A binder for this bacterial nucleotidyltransferase faces a mixed chemical problem: the site combines exposed hydrophobic side chains, backbone groups available for hydrogen bonding, and charges of both signs. Covering it displaces water, and any polar group buried along the way needs a new partner.

Target sequence: MMTQRTIVAALNGKRAYMHEQFGVKKLALFGSFAAGTAGKSSDVDLIIEFDRPIGLKFMRLAEYLEKLLGRKVDVLTPDGLKGIRTKTAADSIRKGLKYV

Starting design, a 94-residue minibinder: SRESREEQIRSYLKGSGPGSLDNLDRPEVREFLREAVREVSFSVDFYALFLRAVYEGFGADRADEVYAILAETDDPEARARIRAARRRVLREAQ

The two are predicted to dock like this:
Amino acid sequence: MMTQRTIVAALNGKRAYMHEQFGVKKLALFGSFAAGTAGKSSDVDLIIEFDRPIGLKFMRLAEYLEKLLGRKVDVLTPDGLKGIRTKTAADSIRKGLKYV
Amino acid sequence: SRESREEQIRSYLKGSGPGSLDNLDRPEVREFLREAVREVSFSVDFYALFLRAVYEGFGADRADEVYAILAETDDPEARARIRAARRRVLREAQ
């Protein structure tokens, strides 16, 4: 069964790979898995900070994470969150982050 | 809650991080675009999704600039896919 704990363990197991291949500096859960309300079909929602540009490889990272976690993954950046959510929703998400 | 892949790409490109297209004038950002084309075989659908995200988020001039960078590839198959993607995005904009 996919839980917050199993997701965090899988991500931590691959931190060096994700940093080397995709520039992943910081990684946090948000959404239902961070809040403890996830169901069987819930997507995994991640906020990722990068330490270098990765260009089009962003899509490869997203695909990699879906393969690693066995389900759909939403990948956003902290500042980009403001561009696709209301300010109130973005602030609420930031308060609920579970850093990996 | 599920985000479309286009929304996720816009989030990455519009952020203040190192991959933001506000930094497209920096040589390292341009080179990472070229490098991705060399290293990864992306579909026409993916290139279209990416170029559409740029068009919608940054406008036609920036999208043309990104297209030009991607199209510099020496791989004729990748170039053909990038051209097809651009045509699709331009038709959608009409």

The structures and binding outcomes here are all computed predictions, not measurements. Each trial is compared with the reference, meaning the best design so far.

Trial 1 is A36S in helix 2, where the binder's alanine rests against target Leu56. The change is expected to improve binding greatly. Serine keeps that contact and hydrogen-bonds to the Leu56 backbone, probably satisfying a polar group for very little added bulk. A36S joins the reference.

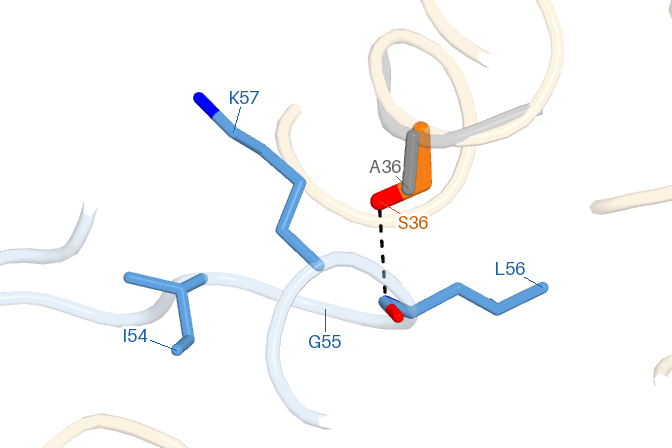
A36S beside target Ile54, Gly55, Leu56 and Lys57, with the old side chain gray, the new one orange and target residues blue. Only one of the repeated predictions is pictured each time, with dashes for its possible hydrogen bonds; the text follows the consensus of the predictions, so the two can differ.

Trial 2 pairs S1K with G19F. Binder Ser1 hydrogen-bonds to target Asp43 through its backbone and to Asp74 through its side chain, while binder Gly19 just grazes target Pro53. Adding both should make binding much weaker. The variant has no reliable modelled placement, so contacts cannot explain the loss or assign it to either change.

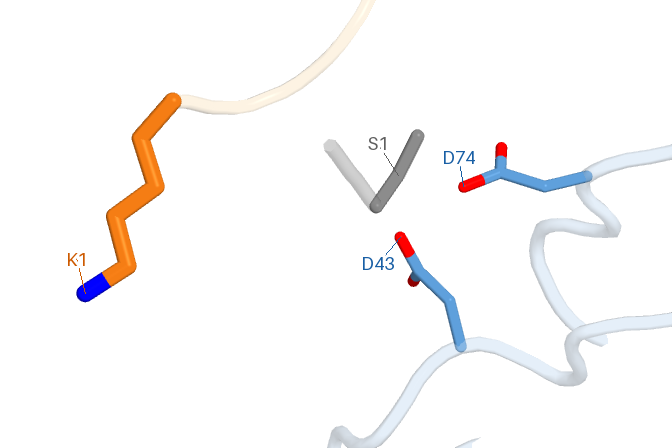
S1K near target Asp43 and Asp74, with the variant overlaid on the reference pose.

Trial 3 combines F32I and S41T. Binder Phe32 lies against target Pro53, and the backbone of binder Ser41 hydrogen-bonds to target Arg60. Modelled in complex, the variant seems to bind about as well as the reference, which stays. Isoleucine touches both Pro53 and target Ile54, while threonine makes no lasting contact. The changes could be individually neutral or could cancel.

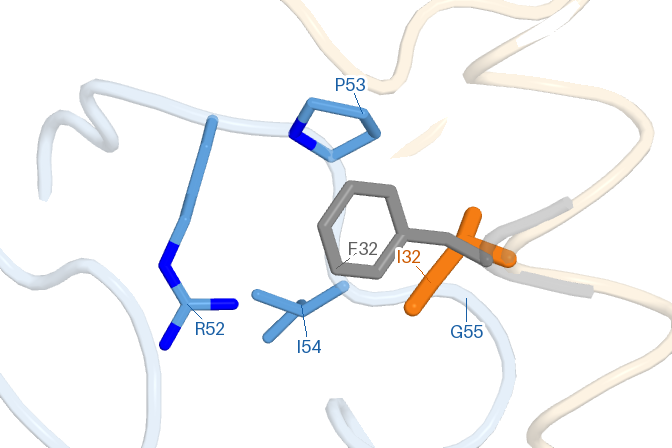
F32I with target Arg52, Pro53, Ile54 and Gly55.

Trial 4 makes S1K and P18K. Binder Ser1 holds the two aspartates, and binder Pro18 nestles against target Phe50 through Pro53. Together the substitutions sharply reduce predicted affinity, again leaving no dependable pose. S1K is common to both such cases and so is suspect, but it is never tested alone, and losing a rigid proline may also matter.

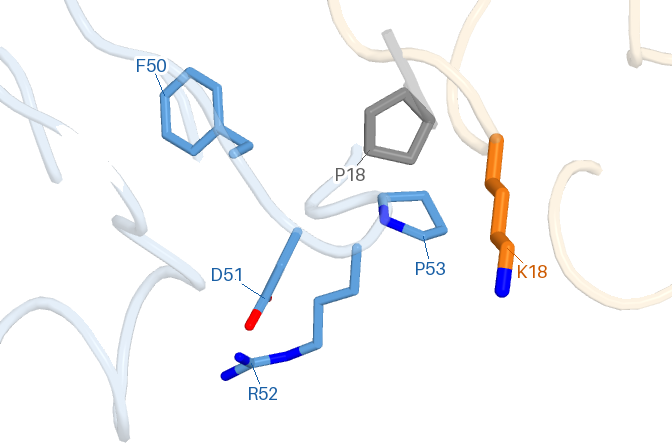
P18K with target Phe50, Asp51, Arg52 and Pro53.

Trial 5, S16V, replaces a loop serine whose backbone and hydroxyl both hydrogen-bond to target Asp79. It is expected to weaken binding greatly. Valine keeps the backbone bond but presents methyl groups to the aspartate, probably a poor exchange for a hydroxyl. Binder Glu3 and Val29 also lose packing elsewhere.

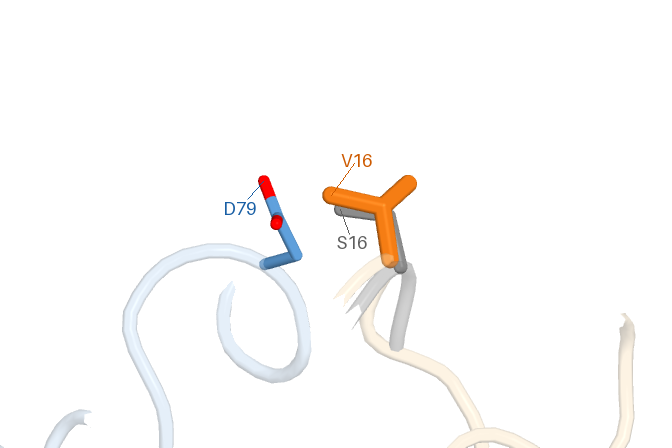
S16V next to target Asp79.

Trial 6 is G15T, at a glycine that only brushes target Asp79. Threonine here should make binding weaker. It gains contact with Asp79, but binder Ser11 loses its hydrogen bond to the target Thr77 backbone. A branched residue may shift a loop that depends on glycine's flexibility.

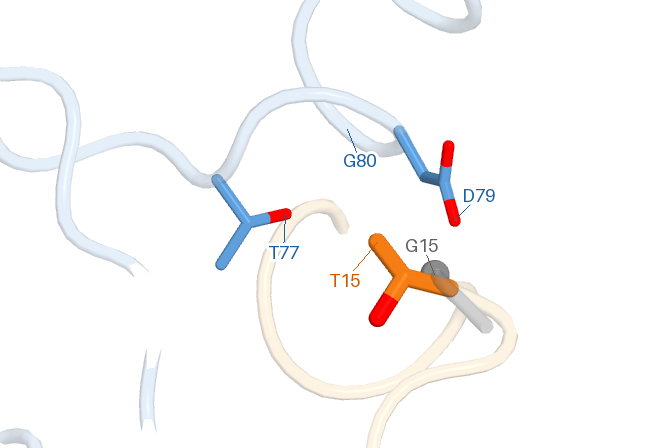
G15T with target Thr77, Asp79 and Gly80.

Trial 7 is S11Y in helix 1, where serine touches target Leu76 and Gly80 and hydrogen-bonds with Thr77. The modelled variant appears to be a far weaker binder. Tyrosine lies against target Gly80 and Gly83, the Thr77 bonds disappear, and binder Glu3 loses its salt bridge to target Arg85. The ring seems too large for the close approach those hydrogen bonds require.

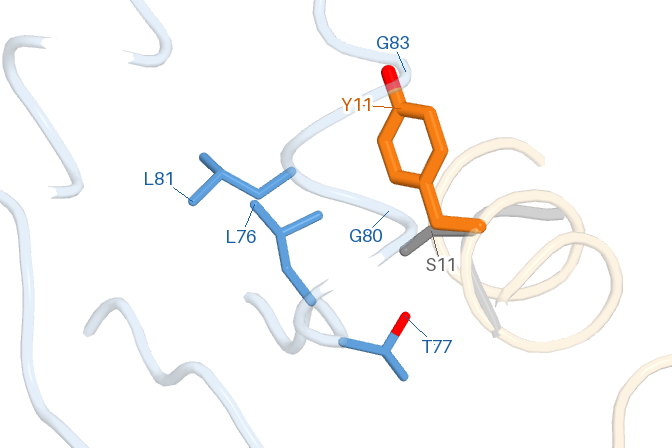
S11Y among target Leu76, Thr77, Gly80, Leu81 and Gly83.

Trial 8, V29M, alters a helix 2 valine touching target Pro53. The substitution is roughly neutral for predicted affinity and is not kept. Methionine meets the same proline, suggesting that extra length has little to offer here.

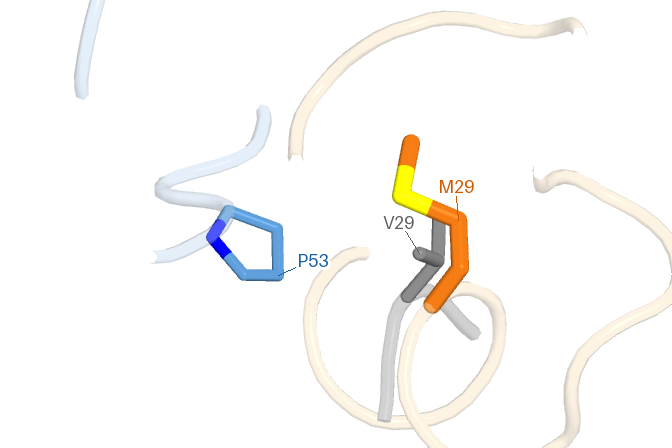
V29M beside target Pro53.

Trial 9 makes S1Q alone, at the serine bonded to target Asp43 and Asp74. It is expected to weaken binding. Glutamine finds no stable partner on the target. A short hydroxyl side chain apparently suits this acidic spot better than a long one, which also fits both lysine variants.

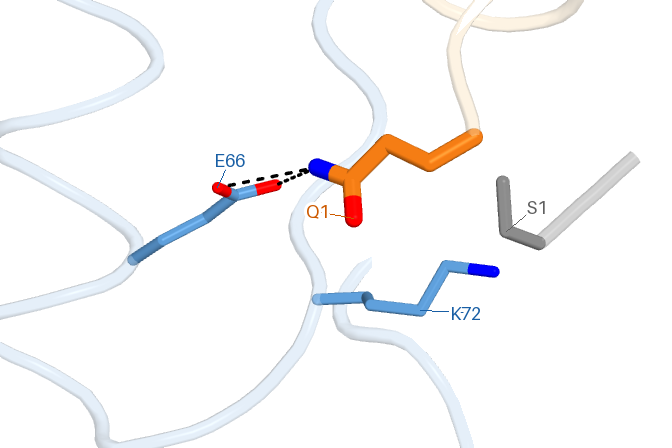
S1Q near target Glu66 and Lys72, with the old binder overlaid on the new pose.

Trial 10 is I9L, where the helix 1 isoleucine presses against target Phe58 and Met59. Introducing leucine should make binding weaker. Both contacts persist, but binder Ser1 loses its hydrogen bonds to the aspartates. Different branching may reseat the helix enough to disturb the nearby terminus.

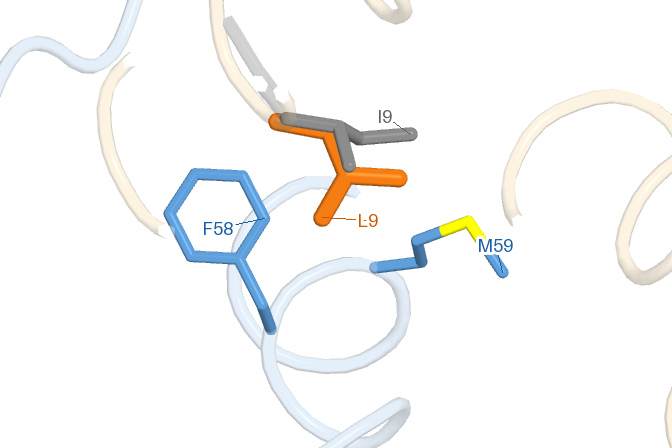
I9L against target Phe58 and Met59.

Trial 11, R5Y, replaces an arginine that touches target Ala62, forms a salt bridge with Glu66 and hydrogen-bonds to the Val73 backbone. In the model, this variant looks like a much weaker binder. Its placement is too uncertain to read contacts from, though losing the positive charge opposite Glu66 is a plausible cause.

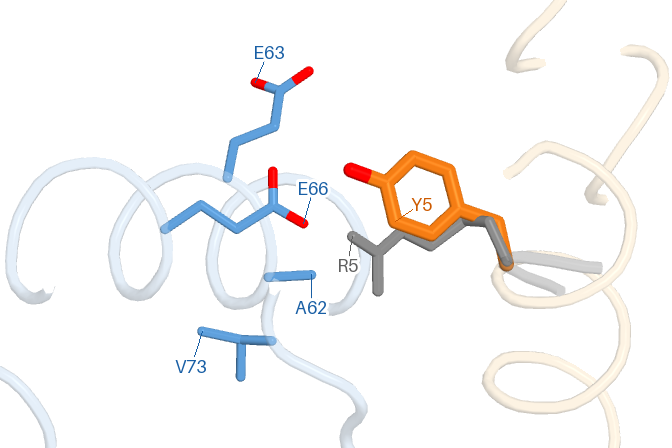
R5Y with target Ala62, Glu63, Glu66 and Val73.

Trial 12 is F32A, at the phenylalanine lying on target Pro53. The substitution greatly enhances predicted affinity. Alanine contacts target Pro53 and Ile54, and binder Glu28 now reaches Pro53, although binder Glu3 loses target Ile84 and Arg85. Isoleucine, alongside S41T, also reached Ile54 without benefit, so the likelier explanation is that a very small side chain lets helix 2 settle closer. The reference now carries A36S and F32A.

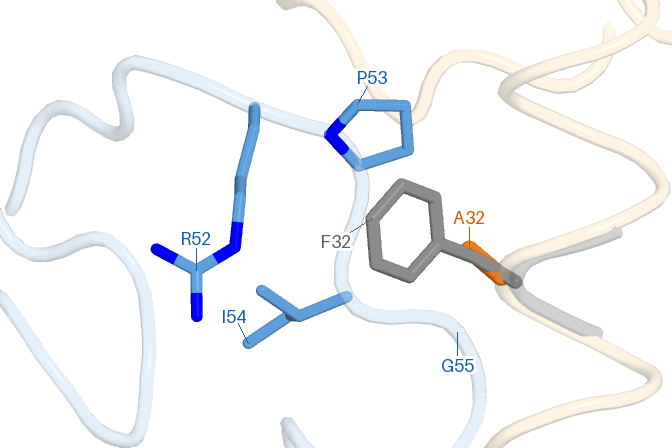
F32A with target Arg52, Pro53, Ile54 and Gly55.

Trial 13, Y47W, changes a helix 3 tyrosine that meets target Leu56. It is expected to weaken binding. Tryptophan keeps that contact and the binder's N-terminal region gains some, but binder Ser36 loses a hydrogen bond to the target Ile54 backbone, and binder Phe50 leaves target Met59. The larger ring may crowd its neighbours out of position.

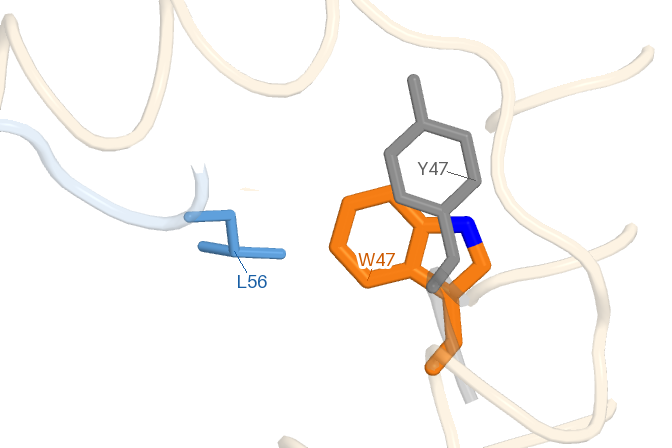
Y47W beside target Leu56.

Trial 14 is V29P, again at the valine on target Pro53. Proline should leave binding about the same, and the reference stands. The Pro53 contact survives, while gains elsewhere, including binder Glu3's salt bridge to target Arg85, may offset binder Ser36 losing its bond to target Ile54.

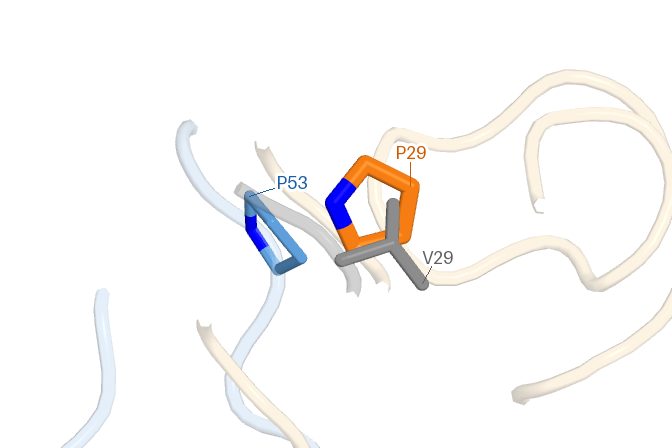
V29P beside target Pro53.

Trial 15 combines E3L and L33F. Binder Glu3 has only a backbone hydrogen bond to target Asp74, and binder Leu33 scarcely reaches target Gly55 and Leu56. The modelled variant seems a stronger binder. Leu3 lies against target Asp74, Leu76 and Ile84, and Phe33 makes fuller contact with Gly55 and Leu56. Added hydrophobic burial probably outweighs the hydrogen bonds lost by binder Arg5 and Ser16. Neither change can be credited alone, and both enter the reference.

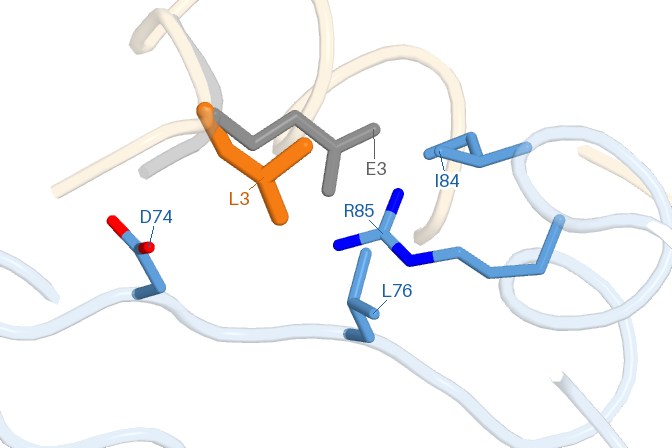
E3L with target Asp74, Leu76, Ile84 and Arg85.

Trial 16 is F46E in helix 3, where phenylalanine contacts target Met59 and Glu63. The substitution raises predicted affinity. Glutamate trades that packing for a salt bridge with target Arg60, suggesting that a complementary charge is worth more here than an aromatic ring, even though binder Ser11 loses a hydrogen bond to target Thr77. F46E is kept.

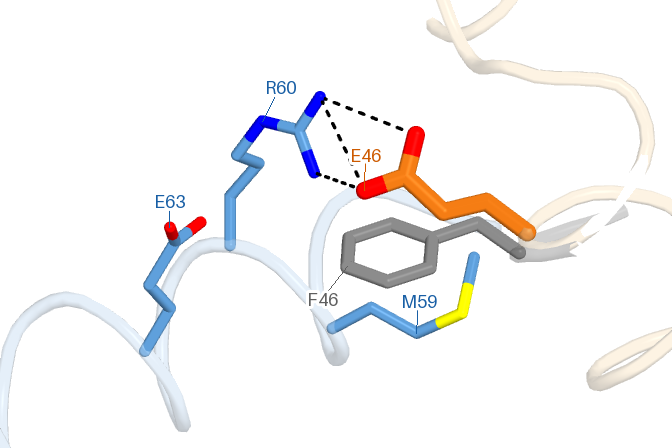
F46E with target Met59, Arg60 and Glu63.

The best design overall carries E3L, F32A, L33F, A36S and F46E. It has a confidently modelled interface and is predicted to bind far better than the start.

Final sequence: SRLSREEQIRSYLKGSGPGSLDNLDRPEVREAFRESVREVSFSVDEYALFLRAVYEGFGADRADEVYAILAETDDPEARARIRAARRRVLREAQ

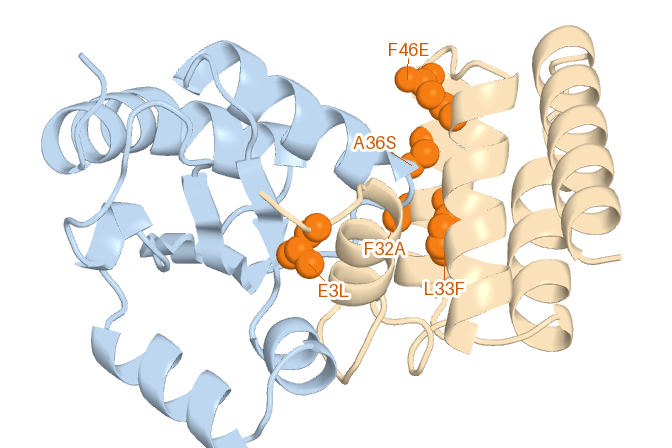
The final complex, with the target pale blue, the binder pale orange and side chains that differ from the start as orange spheres.

For this target, the predictions favor a close fit along its Pro53 to Leu56 stretch: a tiny side chain at binder position 32 and a small hydroxyl at 36 to bond with the backbone. Binder Phe33, Phe42, Tyr47 and Phe50 surround target Leu56, while binder Ile9 and Tyr12 cover target Phe58. Leucine at binder position 3 is favored, at least together with Phe33, and position 29 tolerates valine, methionine or proline.

Around that hydrophobic centre, the predictions favor matched charges, with binder Arg5, Glu39 and Glu46 facing target Glu66, Lys57 and Arg60 respectively. They also favor serines at binder positions 1, 11 and 16 and glycine at 15, along the target's Asp74 to Asp79 stretch, where binder Gln8 hydrogen-bonds too. Gln8, Tyr12, Glu39, Phe42 and Phe50 of the binder are never varied, so their roles rest on modelled contacts alone. The changes to avoid are enlarging those serines or the glycine, giving up Arg5, and making the seemingly conservative swaps I9L and Y47W, which keep their local contacts but cost hydrogen bonds elsewhere.